Researcher: How does a helical binder grip a surface of strands and loops where a few nonpolar side chains lie among backbone groups, threonines and aspartates that need polar partners? That is the problem at this site on the Big-1 domain of YeeJ, an inverse autotransporter adhesin from Escherichia coli O157:H7.

The target sequence is ALTLSVPSGDITVTNTAPLHMTATLQDKNGNPLKDKEITFSVPNDVASRFSISNSGKGMTDSNGTAIASLTGTLAGTHMITARLANSNVSDTQPMTFV

The starting minibinder, 73 residues long, is NSNLSFSQMFQAVWRLLKKKGDLAKAMRILQLMQKVEELEKAGPEAKDESGKTAAELRKELERIMRAELAKAQ

Modelled complex:
Amino acid sequence: ALTLSVPSGDITVTNTAPLHMTATLQDKNGNPLKDKEITFSVPNDVASRFSISNSGKGMTDSNGTAIASLTGTLAGTHMITARLANSNVSDTQPMTFV
Amino acid sequence: NSNLSFSQMFQAVWRLLKKKGDLAKAMRILQLMQKVEELEKAGPEAKDESGKTAAELRKELERIMRAELAKAQ
Repeated sequence: ALTLSVPSGDITVTNTAPLHMTATLQDKNGNPLKDKEITFSVPNDVASRFSISNSGKGMTDSNGTAIASLTGTLAGTHMITARLANSNVSDTQPMTFV
Repeated sequence: NSNLSFSQMFQAVWRLLKKKGDLAKAMRILQLMQKVEELEKAGPEAKDESGKTAAELRKELERIMRAELAKAQ
């Protein structure tokens, strides 16, 4: 299973600091899966308004965790997706910019 | 749960409904959230198709989300 974690609560659109996200990948028994590529993305219709570190790519570590940073200032609730590369394994979470 | 902000509550409800596999309700709540945001941009007097303002829809959405979180208790 892949679990995306995003910052909690409202994000002020005037804040330009990077927003930190993590994705944790485990097998069906809860064991971490290291050295897997995770892609992070925003919806295509708003992609030009946001930037994700390392072109949206991160590698899982020994705890099964990949990290990414997001910047952007488009107001609204946007669904963020982490996906195991070349896979249907994914998770989505909302981030609200005000 | 009672101390959650509106967006934190939505994040919690989203995770809950996805875990339960109730994608239809998750999408309905997301659509309501987006409608509230649209009306808030248009101003406090703007109304949806049923004559409700953003404030009225936000209150209804909060009630729905609190009910979902209470079921998980």

Modeller: All the structures and binding outcomes here are computed, and none is measured. On binder helix 1, Ser7, Gln8 and Gln11 hydrogen-bond to the target loop from Pro7 to Asp10. Binder Phe10 and Trp14 lie against the target's strands, and Lys18 pairs with target Asp91. Helix 2 contributes Leu30 and Glu37.

Researcher: What does S5Q+W14T do?

Modeller: Predicted binding is greatly reduced, with no reliable placement on the target. Binder Ser5, in a loop, only grazes target Gly9, but Trp14 covers target Met79, Gln93 and Pro94 and hydrogen-bonds to the Thr92 backbone. Threonine is too small to span that patch, making it the likelier cause.

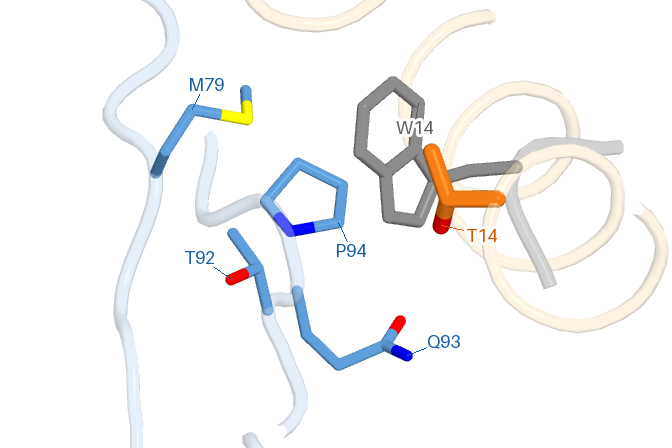
W14T is shown with the old side chain gray, the new one orange, and target Met79, Thr92, Gln93 and Pro94 blue. Here and below, any dashes link polar atoms that lie close in one sampled model; the text follows the consensus of the predictions, so the two can differ.

Researcher: And S7R+Q11L+K18H, all on helix 1?

Modeller: This mutant is predicted to bind far more weakly, and its pose is uncertain. In the parent sequence, Ser7 hydrogen-bonds to target Asp10, and Gln11 to the target backbone at Pro7, Gly9 and Pro94. Leucine's side chain cannot make such bonds, arginine may be too bulky, and histidine, usually neutral, is a poor substitute in the salt bridge to target Asp91.

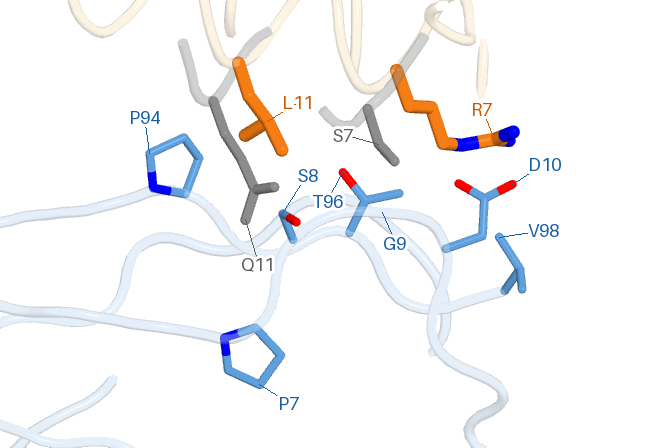
S7R+Q11L appears beside target Pro7, Gly9, Asp10 and Pro94.

Researcher: How does Q11I+W14M+K18N fare?

Modeller: It is a much poorer predicted binder, without a trustworthy pose. The binder gives up the hydrogen-bonding amide of Gln11, the ring of Trp14 and the charge of Lys18 together, so their shares cannot be separated.

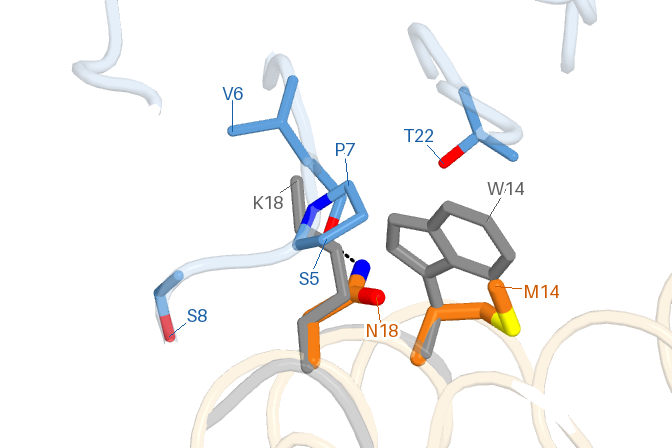
W14M+K18N is drawn with the old binder overlaid on the new pose, near target Ser5, Val6, Pro7, Ser8 and Thr22.

Researcher: What about F10L+L30F+K41A?

Modeller: Predicted binding is improved, and this becomes the parent sequence. Binder Leu10 keeps phenylalanine's contact with target Pro94 but leaves Thr77. On helix 2, Phe30 reaches both target Thr77 and Met79, where leucine meets only Met79. Ala41 drops a marginal contact with target Ala75. Binder Arg15 also gains a salt bridge to target Asp91 and a hydrogen bond to the target's Leu4 backbone. Moving the aromatic ring may cover the strand better, though no mutation is isolated here.

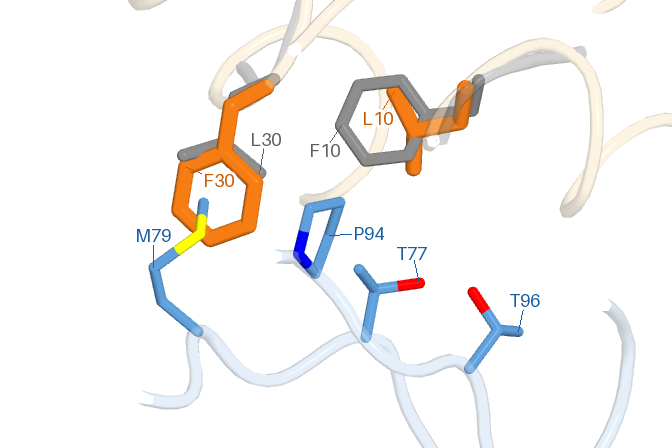
F10L+L30F is shown with target Thr77, Met79, Pro94 and Thr96.

Researcher: What happens with K20Q+M33V+E38A?

Modeller: It is predicted to bind more tightly, and all three mutations carry forward. Valine at binder position 33, on helix 2, rests against target Thr77 just as methionine does. Positions 20 and 38 have no lasting target contact before or after, so the contacts do not explain the gain.

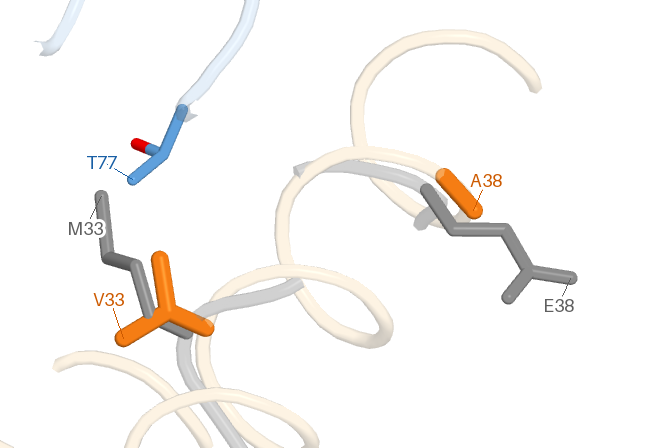
M33V+E38A appears with target Thr77.

Researcher: And Q11S+W14F+G51P?

Modeller: This is predicted to be probably harmful, so the parent sequence stays. Binder Ser11 bonds to target Gln93 in place of glutamine's backbone partners, perhaps because it is too short to reach them. Phe14 still covers the patch around target Met79 and Pro94, but lacks tryptophan's ring NH and its bonding to Thr92. Pro51, in a binder loop, stays clear of the target, as glycine does. Elsewhere contacts come and go, with binder Gln8 losing its bond to target Ser8.

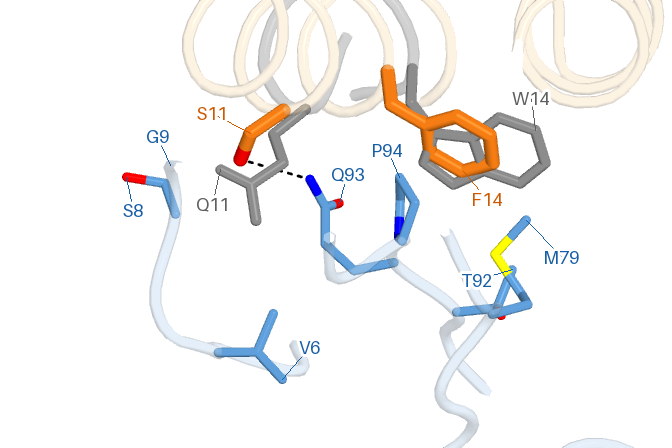
Q11S+W14F is drawn among target Gly9, Met79, Thr92, Gln93 and Pro94.

Researcher: What does F30L+V36I do on helix 2?

Modeller: Predicted binding is slightly reduced. Binder Leu30 only brushes target Thr77 and Met79, which Phe30 lies against, and position 36 has no steady contact either way. Binder Met27 picks up target Met79, while Lys18 loses a bond to target Thr92. This suggests a modest benefit from the larger ring.

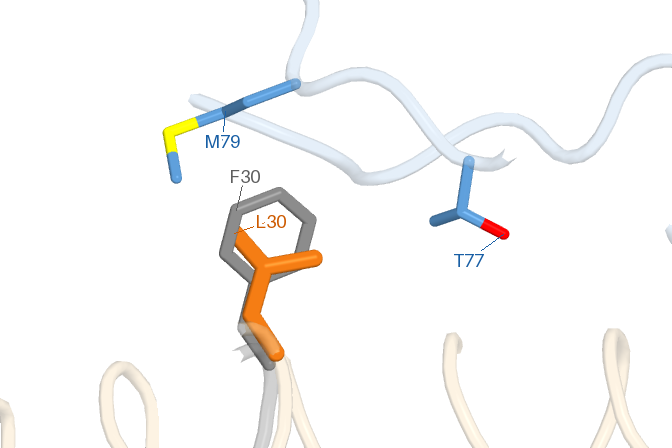
F30L is shown beside target Thr77 and Met79.

Researcher: How about W14K+R15E+E37S?

Modeller: The mutant is predicted to bind much more weakly and finds no dependable pose. Besides removing the Trp14 ring, it puts a negative charge where Arg15 pairs with target Asp91. Binder Glu37 lies against target Gly76 and hydrogen-bonds to the backbone and side chain of Thr77, which serine probably cannot reach.

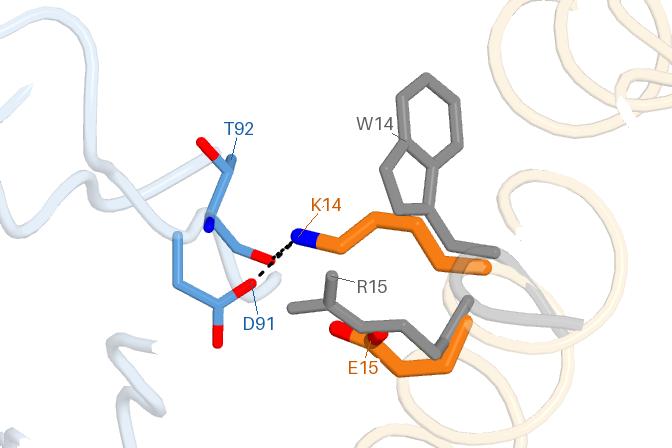
W14K+R15E appears near target Asp91 and Thr92, with the old binder superimposed on the new pose.

Researcher: And L10S+E37Y?

Modeller: That pair is predicted to be very harmful, leaving the new contacts uncertain. Serine offers target Pro94 less nonpolar surface than Leu10 does, and bulky tyrosine is unlikely to reproduce the carboxylate's bonds to target Thr77. Keeping Trp14 and Gln11 appears insufficient by itself.

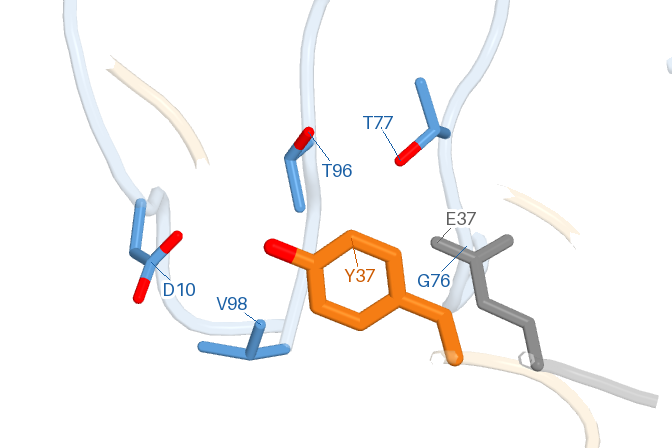
E37Y is drawn with target Asp10, Gly76, Thr77, Thr96 and Val98.

Researcher: What comes of Q8T+W14Y+E37K?

Modeller: Predicted binding is sharply reduced, with no convincing placement. Threonine may fall short of Gln8's partner, target Ser8. Tyrosine is aromatic but positions its donor differently from Trp14, and lysine cannot accept hydrogen bonds from target Thr77 as Glu37 can. Any of these could contribute.

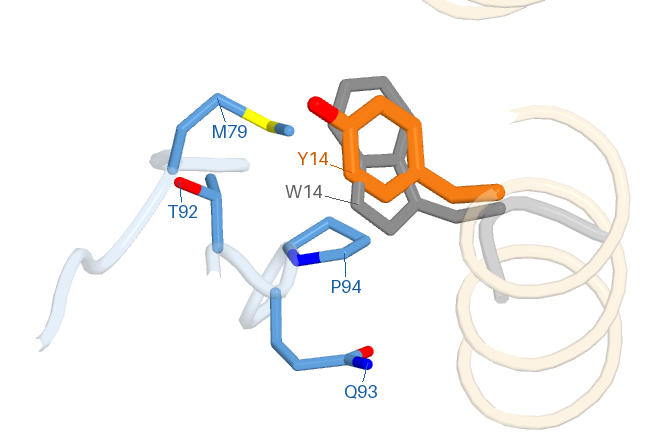
W14Y is shown against target Met79, Thr92, Gln93 and Pro94.

Researcher: What about Q20E+F30L+Q31E?

Modeller: It is a far poorer predicted binder. Binder Leu30 keeps target Met79 but loses Thr77, and Trp14 loses target Gln93 and its bond to the Thr92 backbone. Positions 20 and 31 make no steady contact in either form. Since the earlier mutant with F30L suffers only slightly, the glutamates are suspects, perhaps through longer-range repulsion from the target's aspartates.

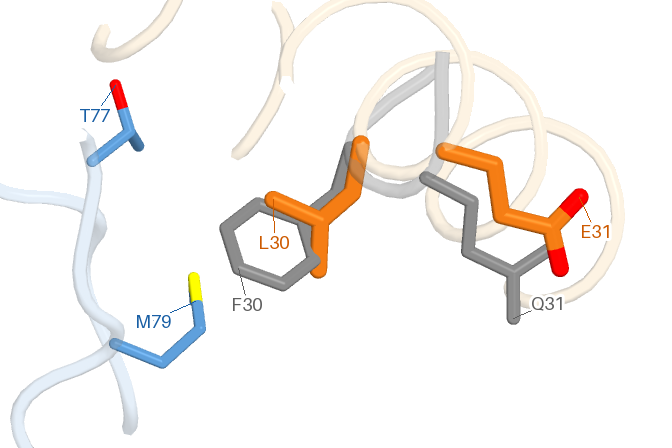
F30L+Q31E appears with target Thr77 and Met79.

Researcher: And S7L+Q8T+R15F?

Modeller: These mutations are predicted to be strongly harmful, and the pose is unresolved. Binder Ser7 fits against target Gly9 and Thr96 while bonding to Asp10, so leucine may crowd the spot as well as removing the hydroxyl. Thr8 shortens the reach toward target Ser8, and Phe15 cannot form a salt bridge with target Asp91.

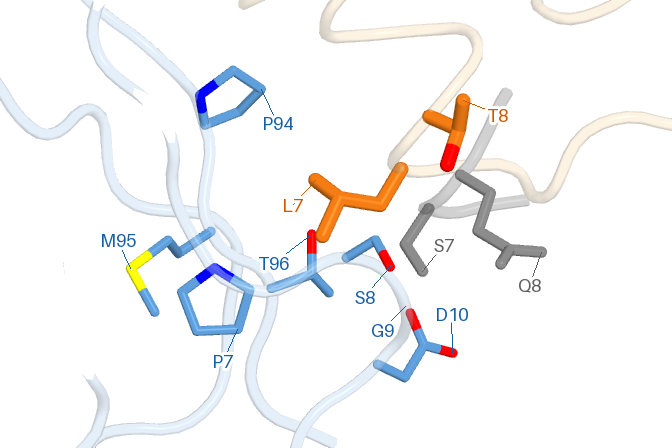
S7L+Q8T is drawn beside target Ser8, Gly9, Asp10 and Thr96.

Researcher: How does S7T+W14L+E37N compare?

Modeller: It is predicted to bind far more weakly, with no reliable pose. Thr7 keeps a hydroxyl but adds a methyl near the target loop, Leu14 has neither tryptophan's breadth nor its donor, and Asn37 is shorter than glutamate and uncharged. The losses may add up.

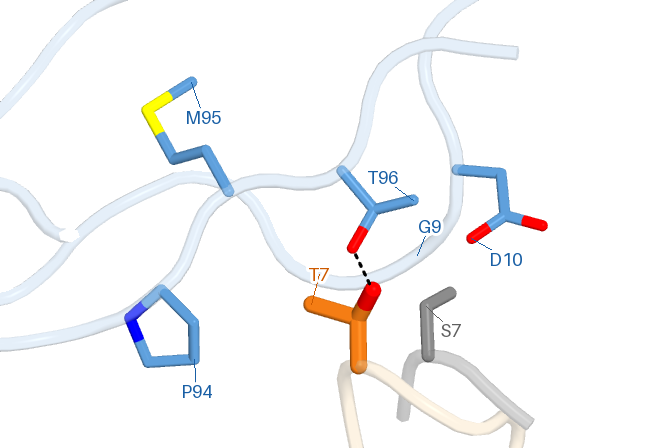
S7T is shown near target Gly9, Asp10 and Thr96.

Researcher: What does L16I+D22N do?

Modeller: It is predicted to be slightly helpful and becomes the parent sequence. Neither binder position 16, on helix 1, nor 22, in a loop, holds a target contact before or after, so the contacts offer no explanation.

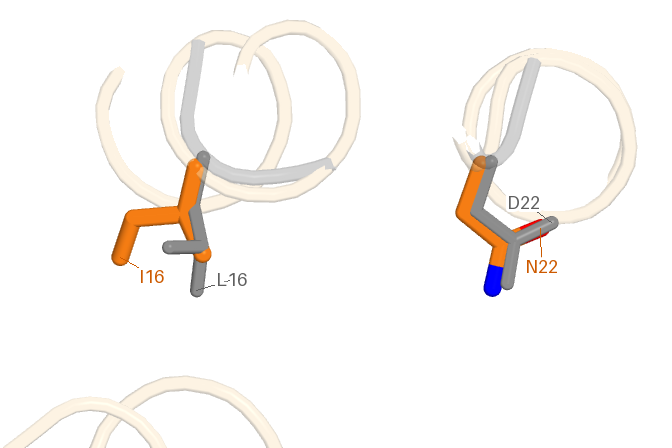
L16I+D22N is shown with no target residue near enough to draw.

Researcher: And A54G+L69I, on helix 3?

Modeller: Predicted binding is essentially unchanged, and the parent sequence is retained. Neither position engages the target in either form. Binder Trp14 and Lys18 each lose a contact with target Thr92, at no evident cost.

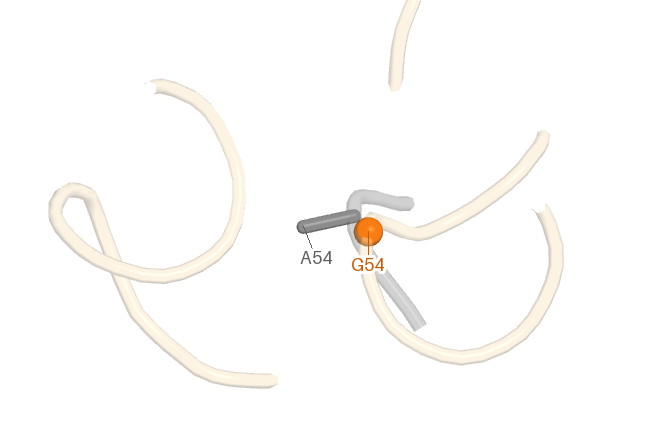
A54G appears with no target residue within drawing range.

Researcher: Which design is best overall?

Modeller: The one combining F10L+L30F+K41A, K20Q+M33V+E38A and L16I+D22N. It is a far better predicted binder than the start, with a confidently modelled interface.

Its sequence is NSNLSFSQMLQAVWRILKKQGNLAKAMRIFQLVQKVEALEAAGPEAKDESGKTAAELRKELERIMRAELAKAQ

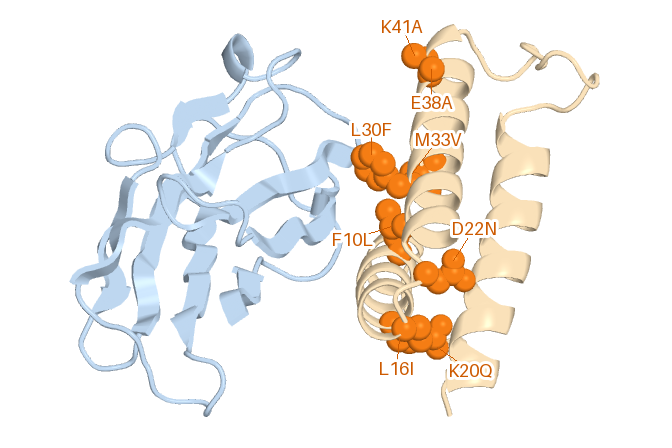
The whole final complex has the target in pale blue, the binder in pale orange, and side chains that differ from the start as orange spheres.

Researcher: So what does this target want from a binder?

Modeller: The predictions favor nonpolar packing bordered by well-placed hydrogen bonds, although the mutations come in groups, so individual roles are inferred. On binder helix 1, that means a small hydroxyl at 7 for target Asp10, glutamine at 8 for target Ser8, a long amide at 11 for the target backbone, and tryptophan at 14 to cover target Met79 and Pro94 while bonding to Thr92. Leu10 supplies nonpolar surface, and Lys18 a positive charge for target Asp91.

On helix 2, they favor an aromatic ring at 30 over target Thr77 and Met79, a nonpolar side chain such as Val33 beside it, and Glu37 bonding to target Thr77, supported by binder Gln34. They argue against shrinking binder positions 11 or 14, enlarging 7, making 10 polar, replacing the carboxylate at 37 and, more tentatively, adding negative charge at 15, 20 or 31.